Substitutions in a minibinder against TsaE

The target is the tRNA threonylcarbamoyladenosine biosynthesis protein TsaE from the Patescibacteria group.

Target sequence: MEFITKSAKETQRVAARLTKDLIKLRGEVPGVFVLALEGELGAGKTTFTQGLARALKIKESILSPTFVIMKRFPVKDKRLADFYHLDCYRVSDFREIMALGFGQIIAEPQGLVVIEWAEKIKDILPPDTIWLKFEHKGGDKRKIKM

Starting minibinder sequence: MKSEEDKKMLEKLKRYTRELIDEGKMTREELKKALKMVEISDDTVIVTLPPQYDEDGTPYMVVFKMPKEVFEELLEEI

Backbone model:
Amino acid sequence: MEFITKSAKETQRVAARLTKDLIKLRGEVPGVFVLALEGELGAGKTTFTQGLARALKIKESILSPTFVIMKRFPVKDKRLADFYHLDCYRVSDFREIMALGFGQIIAEPQGLVVIEWAEKIKDILPPDTIWLKFEHKGGDKRKIKM
Amino acid sequence: MKSEEDKKMLEKLKRYTRELIDEGKMTREELKKALKMVEISDDTVIVTLPPQYDEDGTPYMVVFKMPKEVFEELLEEI
Repeated sequence: MEFITKSAKETQRVAARLTKDLIKLRGEVPGVFVLALEGELGAGKTTFTQGLARALKIKESILSPTFVIMKRFPVKDKRLADFYHLDCYRVSDFREIMALGFGQIIAEPQGLVVIEWAEKIKDILPPDTIWLKFEHKGGDKRKIKM
Repeated sequence: MKSEEDKKMLEKLKRYTRELIDEGKMTREELKKALKMVEISDDTVIVTLPPQYDEDGTPYMVVFKMPKEVFEELLEEI
């Protein structure tokens, strides 16, 4: 599945639609939803994450966490547990992520985990991880491939 | 003092922690106890901050990876 977006707003709308679809699937797909975001700097990963957070009614502004590796937010929608945003840009060893209790995080039955630079920790991700590839397509255009 | 990146990290940490003290939410001693630290190597730590709050007052958790020296400097300055 592939989306071409022409603005940050369109990228955030794609994220919101995916969020609604995941919530609808909650009763059919057990376990955690893990979204692995890969792509070059500025390709739309953080913008997409902002759209997800907005759809979950999270008021805190999602910024690129240059030296923040994880945030955890409670989610008001009872069909989801906590929302975790990880940014692995500065992660050098997946054991750093395991030290945060990542094994418990991905075992959470209704959790949603969004991981920027997820290729850095590919070896510890669940096999049913949803991979999204972001590409810059010139100007404000981005490509999101699932 | 280390890299410019380390200085920016320390400045951000001070802002998070100073707001808690200035707003009367915590004493300095309570804040030092609330910072949770895990050593991941001889020179690097992972630090969990006390709960942060959005504009609706909903708490959220923030976790940093930092040089151990940055964490030690933070503790001296709060």

All structures and changes in binding described here are computational predictions, not measurements.

The first trial introduces V62E into the starting design, which serves as the reference until a variant improves on it. Binder V62, in strand 4, rests against target V68 and K71. Predicted affinity falls. The variant cannot be placed reliably on the target, probably because a carboxylate is costly to bury beside a valine.

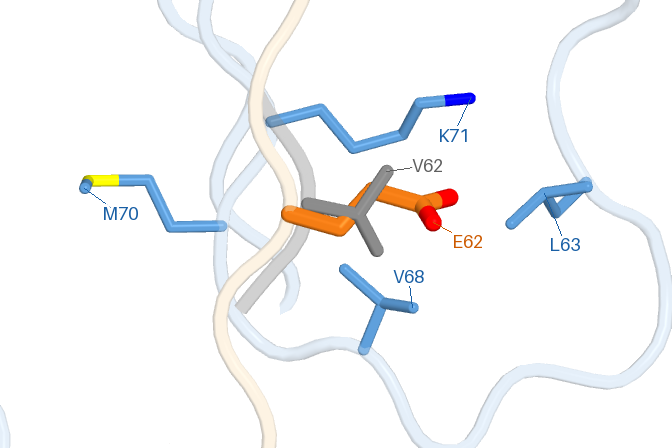
V62E with target L63, V68, M70 and K71; close-ups show the old side chain in gray, the new in orange and target residues in blue. In every panel, a dashed line is a polar contact in that particular model; the text follows the consensus of the predictions, so the two can differ.

Trial 2 combines K12M+Y60Q. Binder K12, in helix 1, has no stable contact, while Y60, in strand 4, touches target F73 and hydrogen-bonds to target E60. Predicted affinity is essentially unchanged, and the reference stays. The binder shifts, bringing M12 against target P65 and F67, and Q60 against target P74. New helix contacts may offset the loss of the aromatic ring.

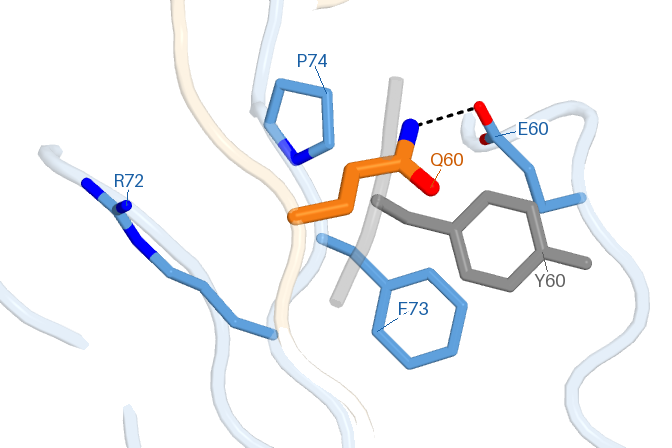
Y60Q with target E60, R72, F73 and P74.

Trial 3 makes V63L+K65F in strand 4. Binder V63 forms backbone hydrogen bonds with target I69 and M70 and touches L100, while K65 forms a salt bridge with target E96 and bonds to the backbones of F67 and R90. The pair is expected to hurt, and no dependable binding geometry emerges. Lost charge pairing or added bulk could be responsible.

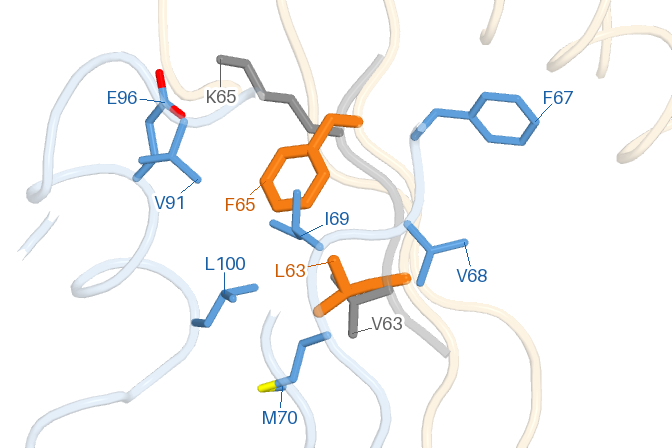
V63L+K65F laid onto the reference pose, with target I69, M70, E96 and L100.

In trial 4, E5D+V45I alters a helix 1 glutamate that pairs with target R90 and a strand 2 valine with no lasting target contact. Predicted affinity rises, and the variant becomes the reference. Neither new residue holds a steady contact, but binder M9, L13 and Y16 now reach target R90, F67 and P65, respectively. Helix 1 may sit better, though either substitution could cause this.

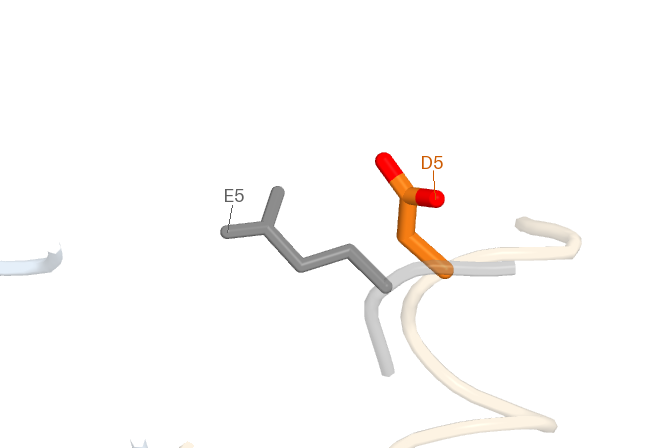
E5D with the old binder laid onto the new pose and no target residue near enough to draw.

Trial 5 tests T58N+V63T in strand 4, where binder T58 lies against target P74 and V63 against target I69, M70 and L100. Predicted affinity falls. N58 only grazes target K76, T63 retains the valine's contacts, and helix 1 loses some packing. A hydroxyl in a nonpolar patch is one plausible cost, and separation from P74 is another.

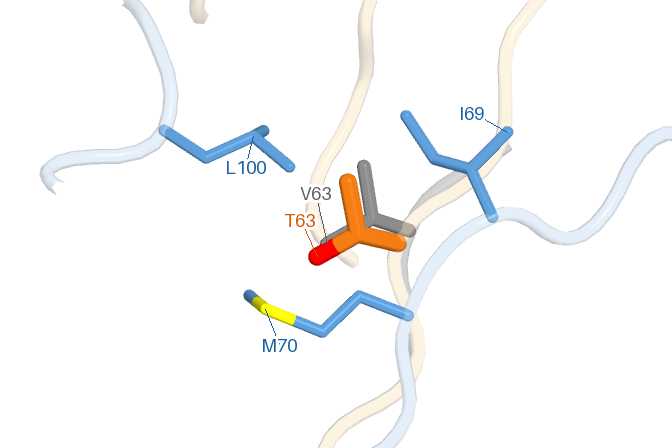
V63T with target I69, M70 and L100.

Trial 6, V63N+K65Q, replaces the binder's valine in that patch and the lysine paired with target E96. The fall in predicted affinity is large, and the complex is no longer modelled with confidence. Asparagine suits nonpolar neighbors poorly and glutamine cannot form a salt bridge, so both may contribute.

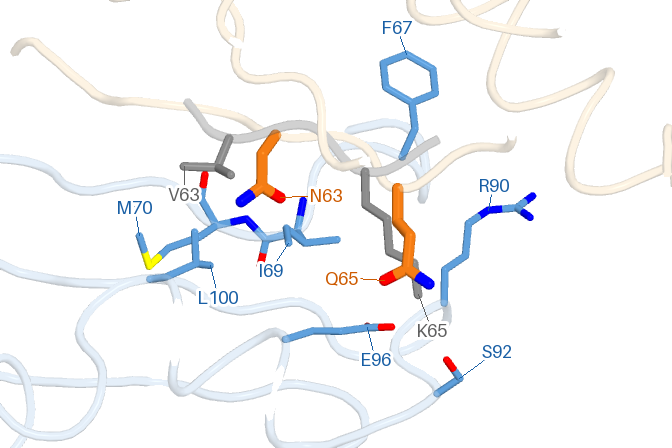
V63N+K65Q laid onto the reference pose, with target I69, M70, S92, E96 and L100.

Trial 7 makes L13A+F64Y. Binder L13, in helix 1, and F64, in strand 4, both touch target F67, and F64 also meets target V68. The combination is expected to hurt severely, and its placement is uncertain. Shortening the leucine may leave a cavity in this hydrophobic cluster, while tyrosine may bury an unpaired hydroxyl.

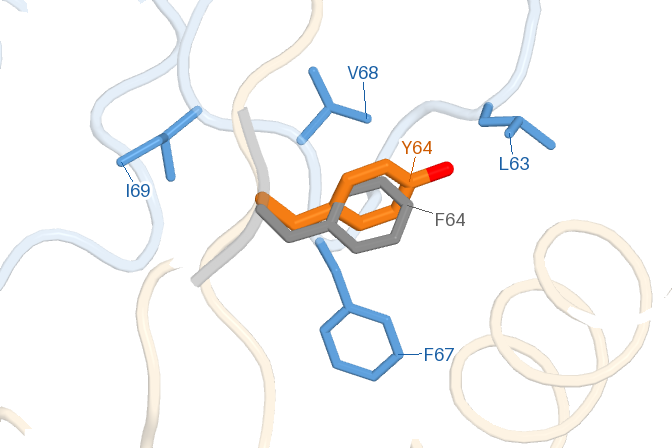
F64Y with target L63, F67, V68 and I69.

In trial 8, M61T+V63M changes two strand 4 residues that contact target R72 and the I69, M70 and L100 patch, respectively. Predicted affinity falls. The backbone hydrogen bonds survive, but T61 loses packing against target R72, and M63 against target I69. Strand pairing apparently needs well-fitted side chains to support it.

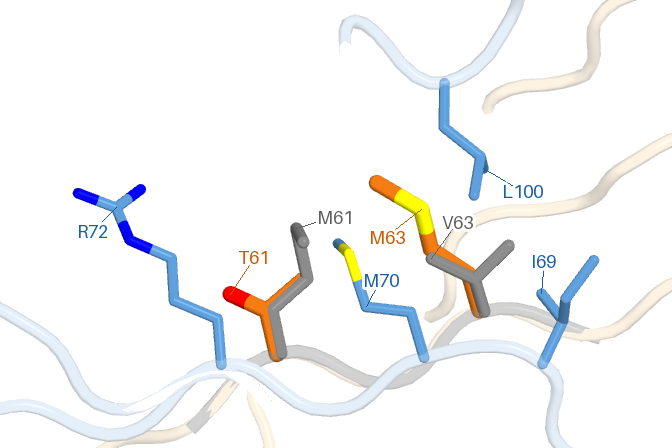
M61T+V63M with target I69, M70, R72 and L100.

Trial 9 introduces M9S+Y60D. Binder M9, in helix 1, touches target F67 and R90, and Y60 meets target E60 and F73. These substitutions are expected to hurt. In a shifted pose, S9 hydrogen-bonds to target R90 and D60 forms a salt bridge with target R72, while binder Y16 and I40 lose contacts. The new polar interactions seem not to repay the lost packing.

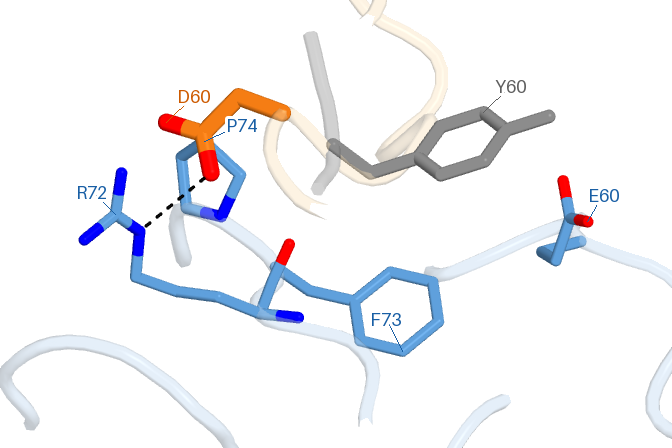
Y60D with target E60, R72, F73 and P74.

Trial 10 makes Y60F+M61W, changing the binder's tyrosine beside target E60 and F73 and its methionine against target R72. Predicted affinity rises sharply, and both substitutions enter the reference. F60 keeps the packing without the hydrogen bond, and W61 has the same partner as before. The contacts alone do not explain the gain, although a broad indole could stack favorably against arginine.

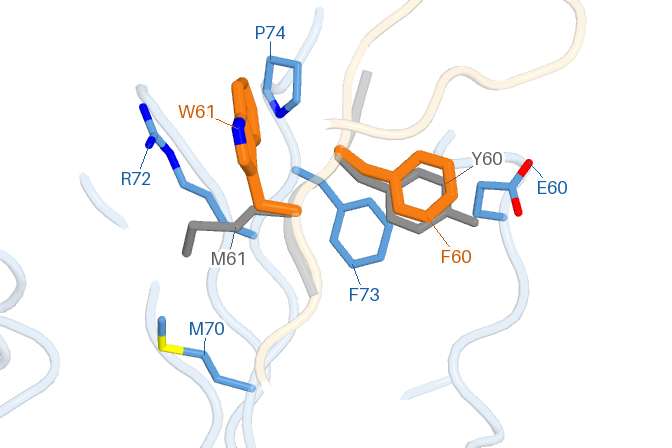
Y60F+M61W with target E60, M70, R72, F73 and P74.

Trial 11 applies D5E to a binder aspartate that, in the current reference, forms a salt bridge with target R90. Predicted affinity holds steady, so D5 stays. Glutamate makes the same bridge, suggesting that side-chain length matters little here and that V45I may have driven the gain in trial 4.

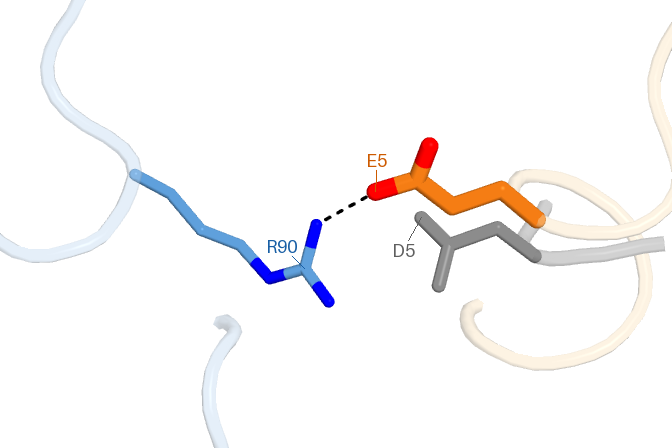
D5E with target R90.

Trial 12 combines D54Y+K65I. Binder D54, in strand 3, touches target E60, and K65 pairs with target E96. Predicted affinity falls steeply, with no reliable arrangement of the two chains. Every variant lacking K65 has fared worse, which suggests that its charge matters, but each also carries a second substitution.

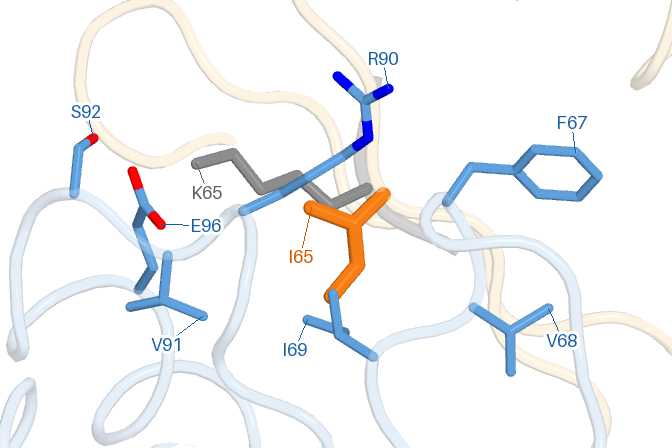
K65I laid onto the reference pose, with target I69, R90, S92 and E96.

In trial 13, F60K replaces the binder ring lying against target E60 and F73. This is expected to hurt greatly, and the variant finds no convincing position. Although lysine could in principle pair with the glutamate, a flexible, charged chain is probably a poor replacement for a ring beside F73.

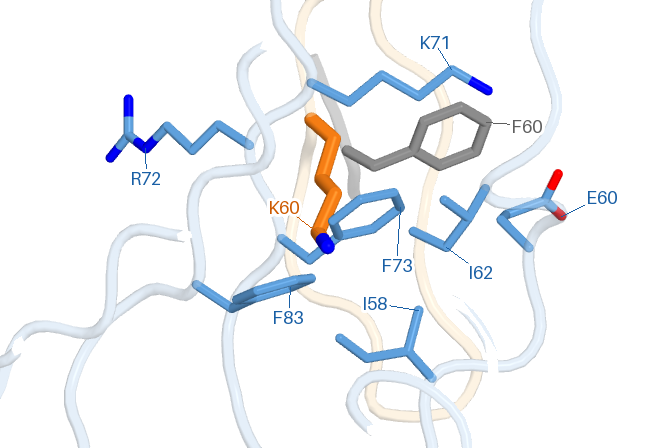
F60K laid onto the reference pose, with target E60, I62, K71 and F73.

Trial 14 tests W61F, where the binder's tryptophan lies along target R72. Predicted affinity falls sharply. Phenylalanine preserves both that contact and the backbone hydrogen bond, so the difference may lie in the quality of the interaction. The larger, electron-rich indole is generally a better partner for a guanidinium group.

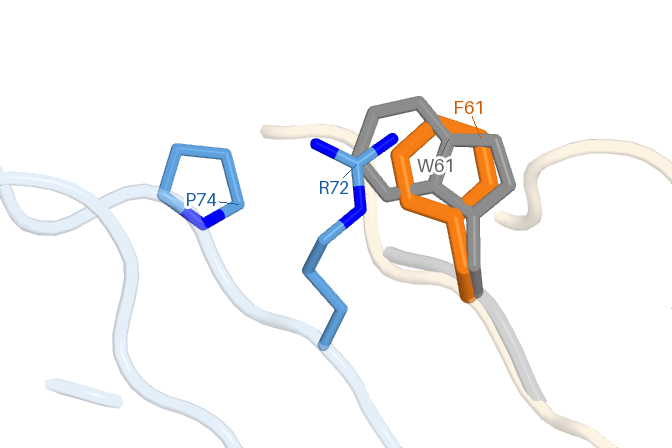
W61F with target R72 and P74.

Trial 15 makes L13H at the helix 1 leucine touching target F67. A large fall in predicted affinity follows. Histidine meets target V68 instead, and binder Y16 loses target P65 and F67. A polar ring probably disturbs the hydrophobic seating of the helix, a reading consistent with the earlier variant containing L13A.

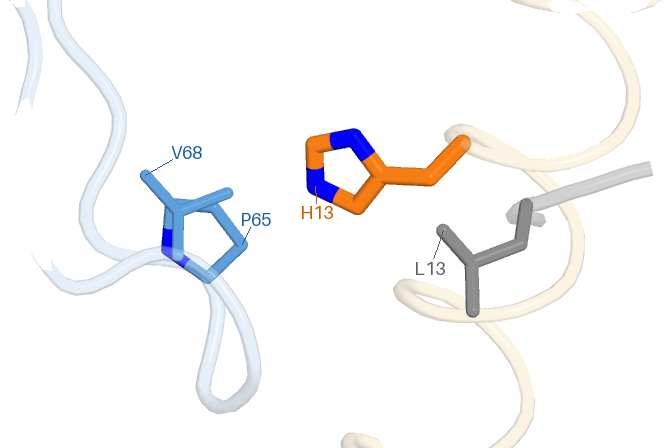
L13H with target P65 and V68, the old binder laid onto the new pose.

Trial 16, V62S, returns to the binder valine against target V68 and K71. The substitution is expected to hurt. Serine only brushes target M70 and K71 and no longer reaches V68. Together with V62E, this suggests that the position needs nonpolar bulk.

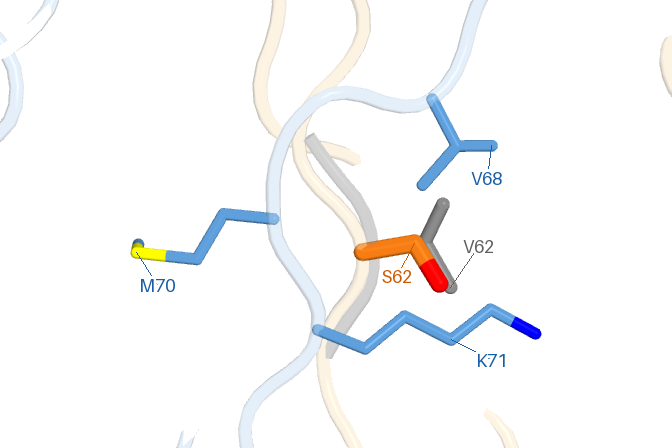
V62S with target V68, M70 and K71.

In trial 17, K12E reverses the charge of a helix 1 residue in marginal contact with target F67. Predicted affinity rises, making this variant the reference. E12 hydrogen-bonds to target T66 and the F67 backbone. Binder D5 and K8 now touch F67 and binder Y16 bonds to target K71, although M9, L13 and Y16 lose some packing. The carboxylate probably anchors the helix by accepting hydrogen bonds, which a lysine side chain cannot do.

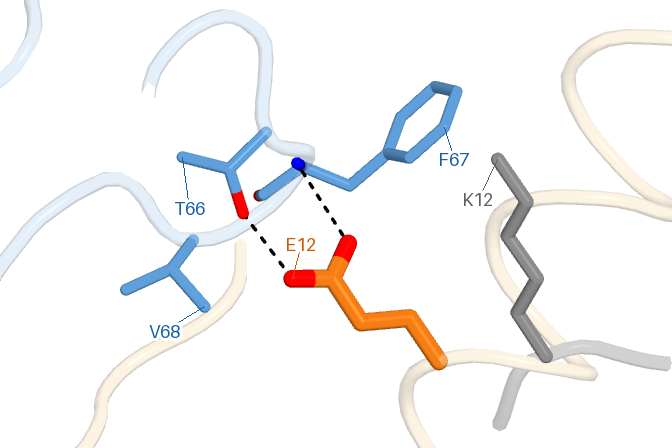
K12E with target T66, F67 and V68, the old binder laid onto the new pose.

Trial 18 repeats D5E, now with binder D5 touching target F67 as well as pairing with R90. Predicted affinity hardly moves, and the reference is retained. Glutamate keeps both interactions, again suggesting that either acid serves.

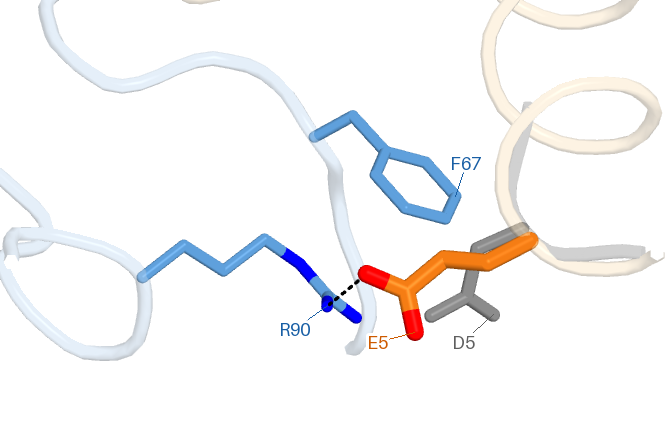
D5E with target F67 and R90.

Trial 19 makes D5E+F60Y, altering the same aspartate and the binder ring beside target E60 and F73. The pair is expected neither to help nor to hurt, and is not kept. E5 maintains the salt bridge, and Y60 regains its hydrogen bond to target E60. The hydroxyl thus appears dispensable, pointing to M61W as the likely source of the gain in trial 10.

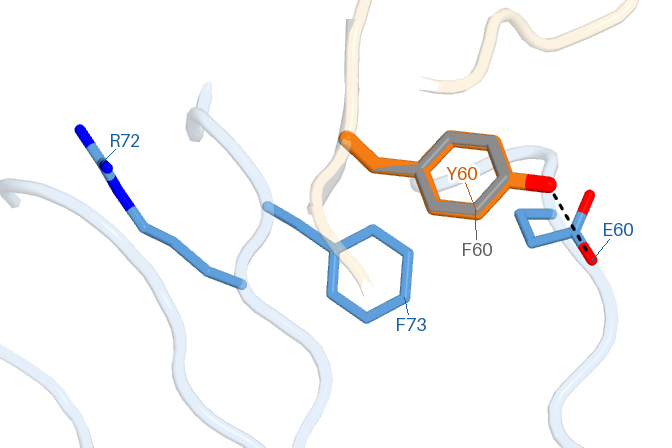
F60Y with target E60, R72 and F73.

The best design is that of trial 17, which carries E5D+K12E+V45I+Y60F+M61W. Its interface is modelled with confidence, and its predicted affinity is far above that of the starting design.

Final sequence: MKSEDDKKMLEELKRYTRELIDEGKMTREELKKALKMVEISDDTIIVTLPPQYDEDGTPFWVVFKMPKEVFEELLEEI

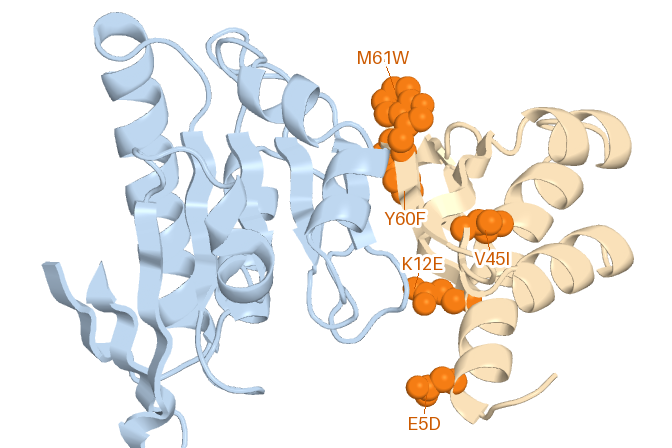
The final complex, with the target pale blue, the binder pale orange and side chains that differ from the start as orange spheres.

The predictions favor a binder whose strand 4 pairs with the target backbone at I69, M70 and R72. Along that strand, they favor phenylalanine or tyrosine at 60 beside target F73, tryptophan at 61 against target R72, and valine at 62 against target V68. Evidence from paired substitutions also supports keeping binder V63 and F64 for hydrophobic packing, and K65 for its salt bridge with target E96. On helix 1, the preferred residues are either acid at 5 for target R90, glutamate at 12 for target T66 and the F67 backbone, and leucine at 13.

The changes expected to hurt are a charge at binder position 60, a smaller side chain at 61, and polar residues at 13 or 62, with replacements at 63 to 65 also suspect. A nearby opposite charge on the target does not, in these predictions, justify giving up a well-fitted nonpolar side chain.